Reading the interface of a minibinder for a NifU family protein

The starting design is an 81-residue minibinder modelled against a SUF system NifU family Fe-S cluster assembly protein from Chloroflexota, possibly just one domain of it. All structures and outcomes here are computed, and none has been checked by experiment.

Target: MSSNSELQFDGIYDDLIMDHYRNPRNRNPISKPHIEHSDWNPFCGDEVSVTIGINKYDRISGICVVAEGCSILQASASIMSVLLSDQKIADVLAFFEDFKYMMDTSCLSSSTEVSPEIAALRTIRKYPVRVKCVMLPWVTIRDAVKSYLS

Starting binder: EDEEEELEEEFRELFDRILEKYEENDYEADIELKWMDEDGNILIFLDDADPQAYLFKSIKQAIKFLRWLFDDDFDYDFEIN

Backbone model:
Amino acid sequence: MSSNSELQFDGIYDDLIMDHYRNPRNRNPISKPHIEHSDWNPFCGDEVSVTIGINKYDRISGICVVAEGCSILQASASIMSVLLSDQKIADVLAFFEDFKYMMDTSCLSSSTEVSPEIAALRTIRKYPVRVKCVMLPWVTIRDAVKSYLS
Amino acid sequence: EDEEEELEEEFRELFDRILEKYEENDYEADIELKWMDEDGNILIFLDDADPQAYLFKSIKQAIKFLRWLFDDDFDYDFEIN
Repeated sequence: MSSNSELQFDGIYDDLIMDHYRNPRNRNPISKPHIEHSDWNPFCGDEVSVTIGINKYDRISGICVVAEGCSILQASASIMSVLLSDQKIADVLAFFEDFKYMMDTSCLSSSTEVSPEIAALRTIRKYPVRVKCVMLPWVTIRDAVKSYLS
Repeated sequence: EDEEEELEEEFRELFDRILEKYEENDYEADIELKWMDEDGNILIFLDDADPQAYLFKSIKQAIKFLRWLFDDDFDYDFEIN
């Protein structure tokens, strides 16, 4: 029997999660970032650092997310960075609340559009500890942006 | 001693609420208190997407873990909560 984390991922986790774990996006440092924030999970040692550049139109012009920890954490950080690129900084907190709702809710209404990336992360809902891994990057960005806008 | 009794009661109440939450939501996860020794060490197993073991050196840490596990609001301000 072959030992394999990749077969476990295929049997448990969505292909998009595996892709973002193996090929993380937005790991390149941001020159002169406007926002810099870090958070960590005190119970498993997962850690996330975000840096964000904001252009003159108040949009995210660059985002770097570095995650240290489990595969789900790293995939979630990568997915978040893609979804937040070029968003208005003022919309990020609402985006977080929408994402949190989508992770909390077992059944979404037919009128709710869900990107493939969000749908992939939602497959983790049945693993409540792994949901914490999914959420840590998003909590980090929430706290970072709350501090910036206050 | 009174603080220790209050903390143990809080731990057991939180643990029971987590068990109830897991049953109500039909998660693909199990949580089990393996043991608690007289020195305050606590071992908890979580069989989630992969099995995990959590060893706590104090009941206070274990309670913080259970609160973190139970909390769906993700407002972890350790200085205020």

The binder's Tyr27, Glu28 and Asp48, all in loops, lie along the target's stretch from Lys126 to Val129. From the binder's second helix, Phe65 and Trp68 rest against target Phe43. In the loop that follows, Phe74 lies against target Lys100, Lys132, Met135 and Val139. Each variant is compared with the baseline, the best design so far, and every edit is to the binder.

What happens when loop residue Ala49 goes to Arg?

Result: The edit is predicted to be tolerated, and the baseline stays. Alanine touches target Tyr127 and Arg130. The longer arginine keeps Tyr127 and trades Arg130 for Ile12 and Tyr13, so there seems to be room here but little to gain.

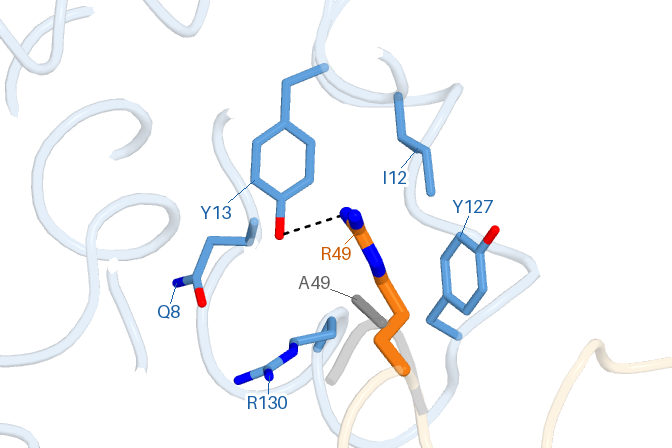
Ala49 to Arg near target Ile12, Tyr13, Tyr127 and Arg130, with the old side chain gray, the new one orange and the target blue. Only one of the repeated predictions is pictured each time, with dashes for its possible hydrogen bonds; a bond that most other predictions lack is treated as absent in the text.

How do the loop edits Tyr27 to Gln, Asp48 to Asn and Asp75 to Ala fare together?

Result: The modelled interface deteriorates. Gln27 gives up the ring's packing on target Lys126 and Pro128, Asn48 loses the hydrogen bond to the Val129 backbone, and Ala75 cannot form a salt bridge with Arg142. The binder also shifts, and no single edit can be blamed.

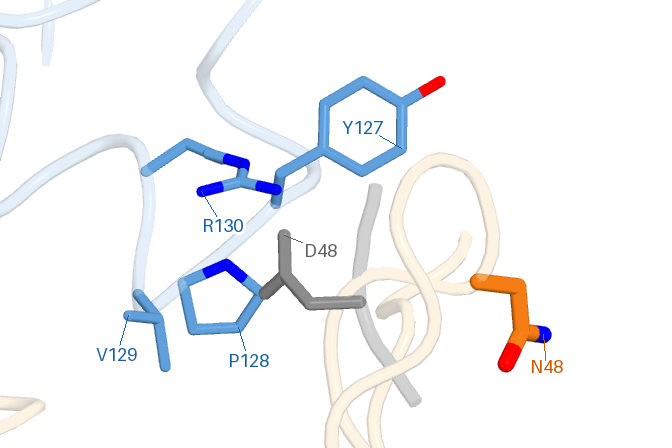
Asp48 to Asn beside target Tyr127, Pro128, Val129 and Arg130.

What about Tyr27 to Trp and Asp48 to Glu, with Leu69 to Val in the second helix?

Result: Predicted affinity is higher, and this variant becomes the baseline. Trp27 keeps the packing on target Lys126 and Pro128. Glu48, one carbon longer than aspartate, accepts hydrogen bonds from the backbone of both Val129 and Arg130. Val69 settles against Val129 and Lys132, which leucine only grazed. The gain belongs to the set as a whole.

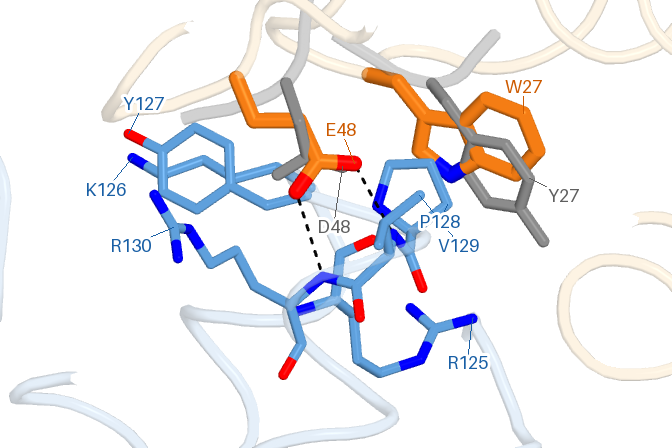
Asp48 to Glu and Tyr27 to Trp along target Arg125 to Arg130.

What follows from Pro51 to Glu in the third strand, plus the loop edits Asp75 to Asn and Asp77 to Lys?

Result: The set is predicted to be advantageous and is carried forward. Positions 51 and 75 have no steady contact before or after. Asp77 paired with target Arg142 but sat near the like-charged Asp143, whereas Lys77 forms a salt bridge with Asp39. That is a plausible source of the gain, though it is not isolated here.

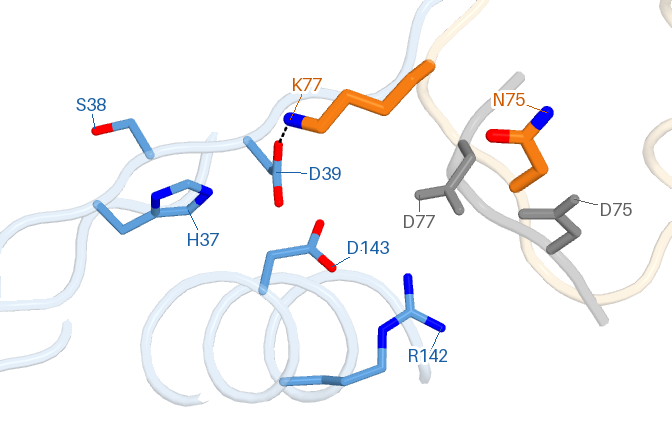
Asp77 to Lys and Asp75 to Asn near target Asp39, Arg142 and Asp143.

Does it matter if Glu48 goes to Gln?

Result: Predicted affinity is lower. Glutamate packs along target Tyr127 to Arg130 and bonds to the backbone there, while glutamine, though nearly the same size, has no lasting contact. Backbone NH groups suit a charged acceptor, so the carboxylate probably holds this loop in place.

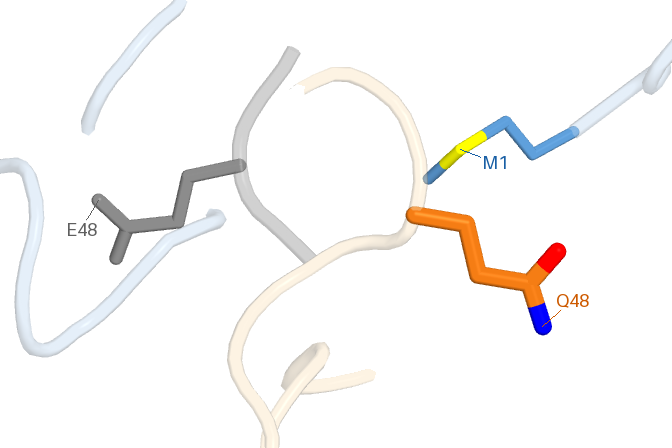
Glu48 to Gln, with the old binder laid onto the new pose and target Met1 drawn.

What does Phe65 to His do in the second helix?

Result: The edit is predicted to be severely damaging. Phenylalanine packs against target Phe43, and with histidine the binder cannot be placed with confidence. A smaller, more polar ring probably serves this hydrophobic contact poorly.

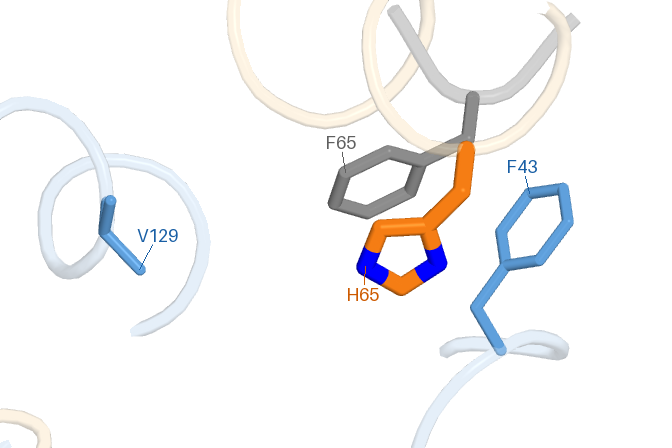
Phe65 to His near target Phe43 and Val129.

How does the design respond to Lys77 to Glu?

Result: The modelled interface gets worse. The salt bridge with target Asp39 disappears, and glutamate finds no other partner. With Asp39 and Asp143 nearby, a positive charge appears to fit better than a negative one.

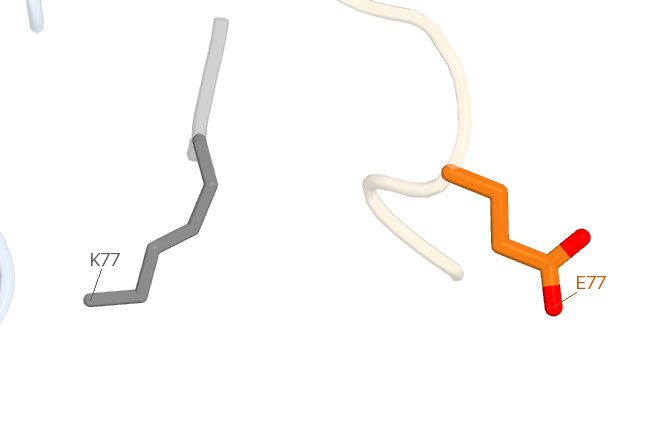
Lys77 to Glu, with the old binder laid onto the new pose and no target residue close enough to draw.

What if loop residue Glu28 goes to Ile?

Result: Predicted affinity falls. Glutamate holds target Lys126 through packing, a salt bridge and a hydrogen bond between the two backbones. Isoleucine packs on Lys126 and Tyr127 but loses the polar links, which nonpolar contact apparently cannot replace.

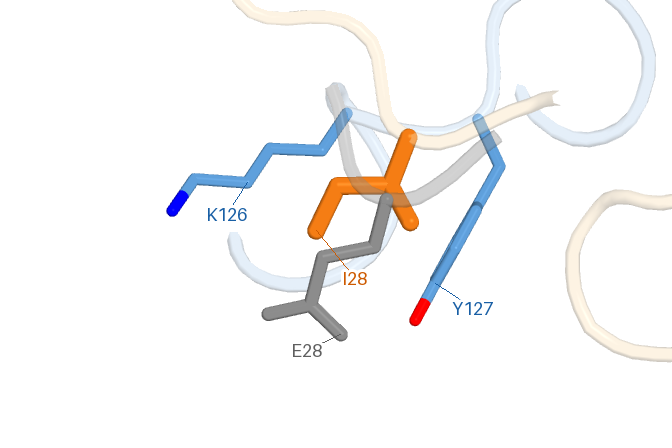
Glu28 to Ile beside target Lys126 and Tyr127.

What comes of combining Phe65 to Asn, Trp68 to Glu and Phe74 to Gln?

Result: The modelled interface deteriorates sharply, and no reliable binding position emerges. In the baseline, Phe65 and Trp68 cover target Phe43, Trp68 also meets Asn41 and Lys132, and Phe74 lies against Lys100, Val131, Lys132 and Met135. Polar replacements likely strip away much of the hydrophobic contact, though each one's share is unknown.

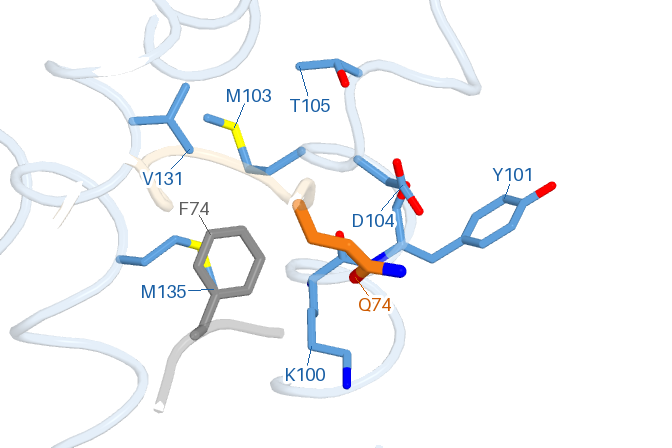
Phe74 to Gln near target Lys100, Val131 and Met135, with the variant laid onto the earlier design's pose.

And the loop edits Glu28 to Gln, Glu48 to Tyr and Asp50 to Tyr?

Result: Predicted affinity is much lower. None of the new side chains stays in touch with the target. Asp50 only brushed target Arg130, but the two glutamates gripped the stretch from Lys126 to Arg130. The outcome fits the losses seen when each glutamate is edited alone.

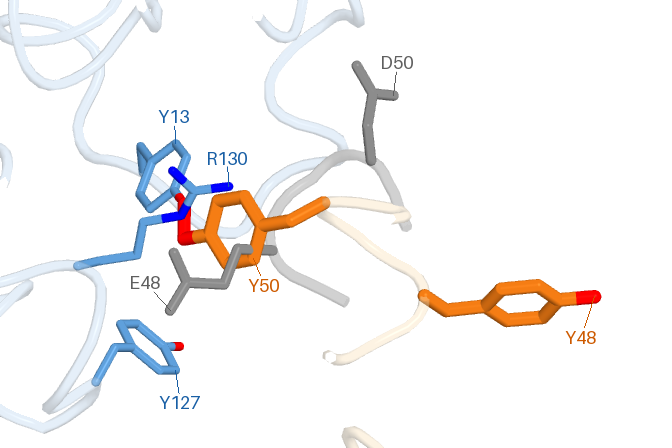
Glu48 to Tyr and Asp50 to Tyr near target Tyr13, Tyr127 and Arg130, with the old binder laid onto the new pose.

What is the effect of Trp27 to Tyr?

Result: The modelled interface improves, making this the new baseline. Both rings pack on target Thr105, Lys126 and Pro128, so their own contacts do not explain the difference. Elsewhere, the binder's Phe65 gains contact with target Val129, and its Val69 with Pro128. Tryptophan was probably not the reason for the earlier gain it shared in.

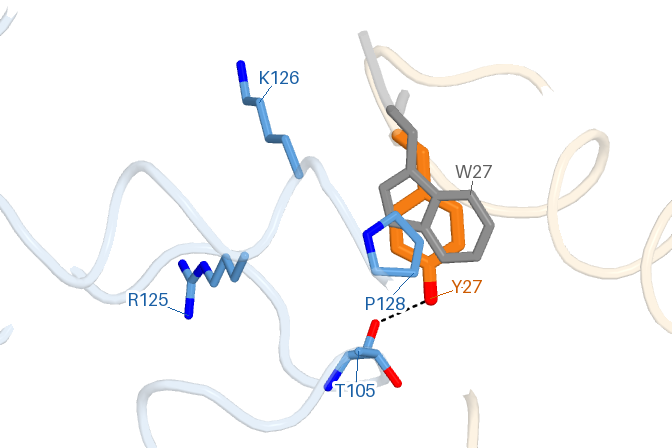
Trp27 to Tyr among target Thr105, Arg125, Lys126 and Pro128.

How does Asp72 to Asn fare, in the loop after the second helix?

Result: It is predicted to be highly damaging, leaving the binder's placement uncertain. Asp72 bonds to target Lys100 through its backbone and sits near the like-charged Asp104, so removing its charge might look harmless. These contacts do not account for the loss. The aspartate may help shape its own loop.

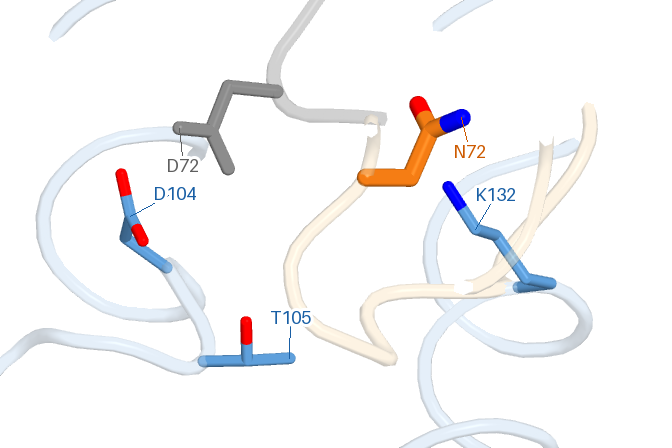
Asp72 to Asn near target Asp104, Thr105 and Lys132, with the variant laid onto the earlier design's pose.

What happens with Tyr27 to Lys, Glu48 to Ala and, in the third strand, Phe56 to Ile?

Result: Predicted affinity drops steeply. Lys27 touches target Lys126 and bonds to the Arg125 backbone but leaves Thr105 and Pro128. Ala48 has no carboxylate for the backbone of Val129 and Arg130, and position 56 only skims Phe43 either way. The binder moves, plausibly because two anchors change at once.

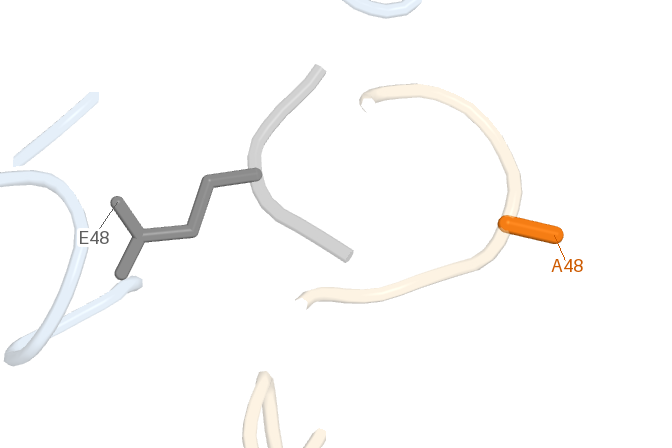
Glu48 to Ala, with the old binder laid onto the new pose and no target residue close enough to draw.

What do the loop edits Asn25 to Lys, Ala49 to Phe and Asp50 to Gly bring?

Result: The combination is predicted to be damaging. Lys25 gains a salt bridge with target Asp104, and Phe49 spreads over Ile12, Ile124, Tyr127 and Arg130. Gly50, however, gives up the salt bridge that Asp50 makes with Arg130 in this baseline, and the second helix loses some packing on Pro128 and Val129. New contacts at the edited positions do not ensure a better interface overall.

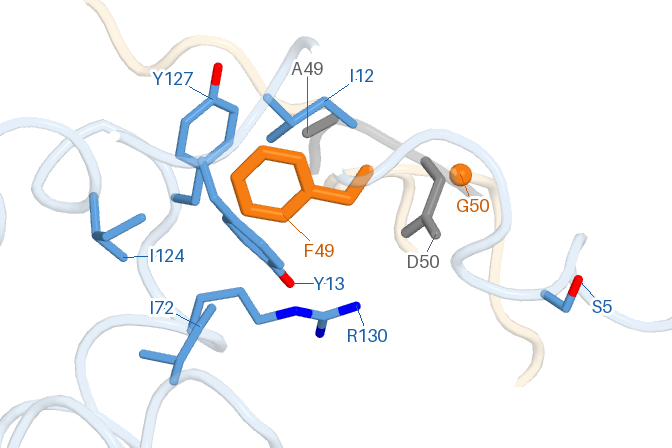
Ala49 to Phe and Asp50 to Gly near target Ile12, Ile124, Tyr127 and Arg130.

What about Asp37 to Ser in the first strand, with Ala49 to Phe and loop residue Tyr76 to Pro?

Result: The modelled interface becomes far worse. Position 37 stays clear of the target, and Phe49 packs on target Tyr127 and Arg130. Tyr76 lay against Pro42, Lys132, Leu136 and Val139 and bonded to the Lys132 backbone, while proline merely grazes Asp39 and Val139. Losing that ring is a likely cause, although the edits are not separated.

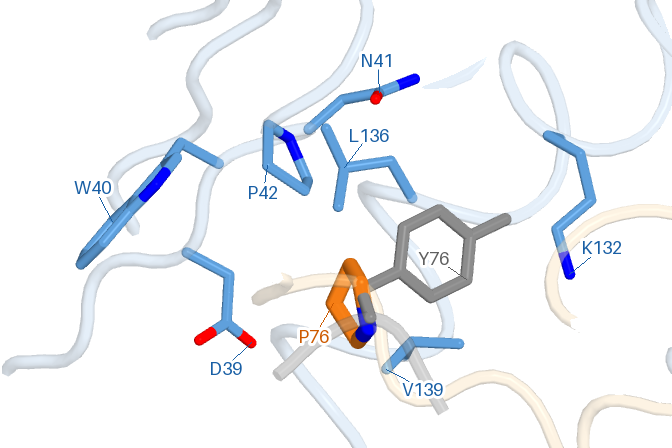
Tyr76 to Pro near target Pro42, Lys132, Leu136 and Val139.

What does Leu7 to Tyr do in the first helix?

Result: Predicted affinity is essentially unchanged, so the baseline stands. Neither side chain makes steady contact with the target, which probably explains the indifference.

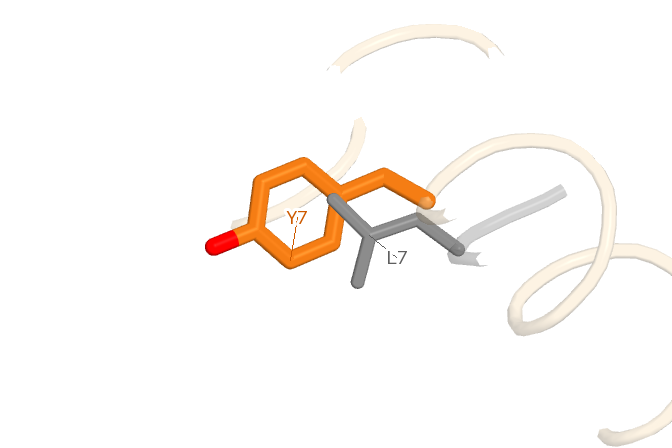
Leu7 to Tyr, with no target residue close enough to draw.

How do Leu46 to Tyr in the second strand, Asp71 to Met and Tyr76 to Trp fare together?

Result: They are predicted to be strongly damaging. Tyr46 loses leucine's contact with target Val129, and Met71 loses the backbone hydrogen bond to Lys132. Trp76 keeps the tyrosine's packing and adds Trp40 and Asn41, but lacks its bond to the Lys132 backbone. The binder's Glu48 also lets go of Val129, so the disturbance extends beyond the edited positions.

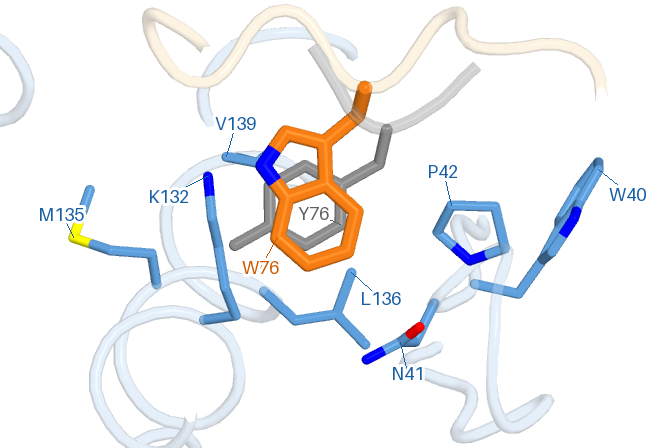
Tyr76 to Trp among target Trp40, Asn41, Pro42, Lys132, Leu136 and Val139.

What if loop residue Asp71 alone goes to Asn?

Result: Predicted affinity is lower. Position 71 no longer bonds through its backbone to target Lys132. The binder's Asp73 takes over that partner, but the loop's backbone bonds to Lys100 and Arg142 are lost. The aspartate may therefore help hold the loop in a shape that presents its backbone to these basic residues.

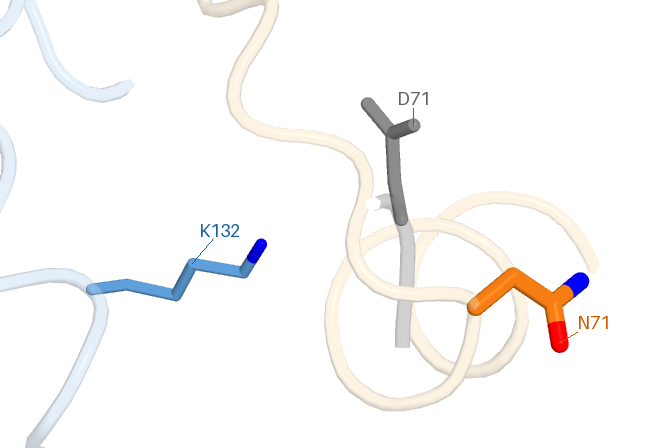
Asp71 to Asn beside target Lys132.

The best design overall is the baseline reached with Trp27 to Tyr. It differs from the start by Asp48 to Glu, Pro51 to Glu, Leu69 to Val, Asp75 to Asn and Asp77 to Lys. Its modelled interface is confident and far better than the starting one.

Final binder: EDEEEELEEEFRELFDRILEKYEENDYEADIELKWMDEDGNILIFLDEADEQAYLFKSIKQAIKFLRWVFDDDFNYKFEIN

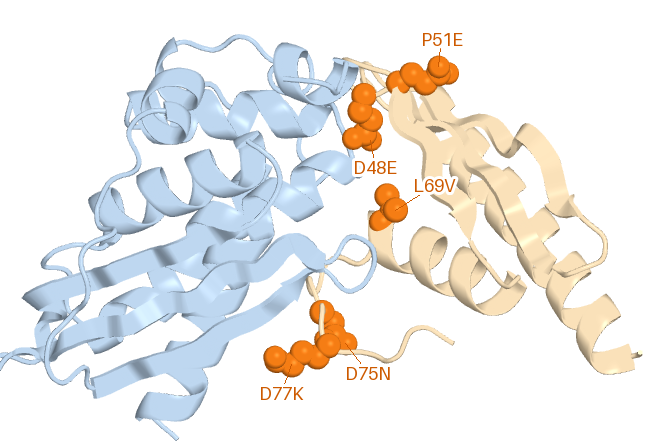
The whole final complex, with the target pale blue, the binder pale orange and the side chains that differ from the start as orange spheres.

Along the target's Lys126 to Arg130, the predictions favor tyrosine at binder position 27 to pack on Pro128, glutamate at 28 to pair with Lys126, and glutamate at 48 to accept backbone hydrogen bonds. They favor phenylalanine at 65 against target Phe43 and Val129. Group edits also point, less firmly, to keeping the binder's Leu46, Trp68, Val69, Phe74 and Tyr76 on the nonpolar surfaces around target Pro42, Phe43, Val129, Met135 and Val139. In the loop after the second helix, they favor aspartates at 71 and 72 and a lysine at 77 facing target Asp39.

The predictions argue against making the aromatic contacts more polar, putting an acid at 77, or swapping the acids at 48, 71 and 72 for their amides, however mild that looks. Larger side chains at 7 and 49 can be tolerated but bring no predicted gain.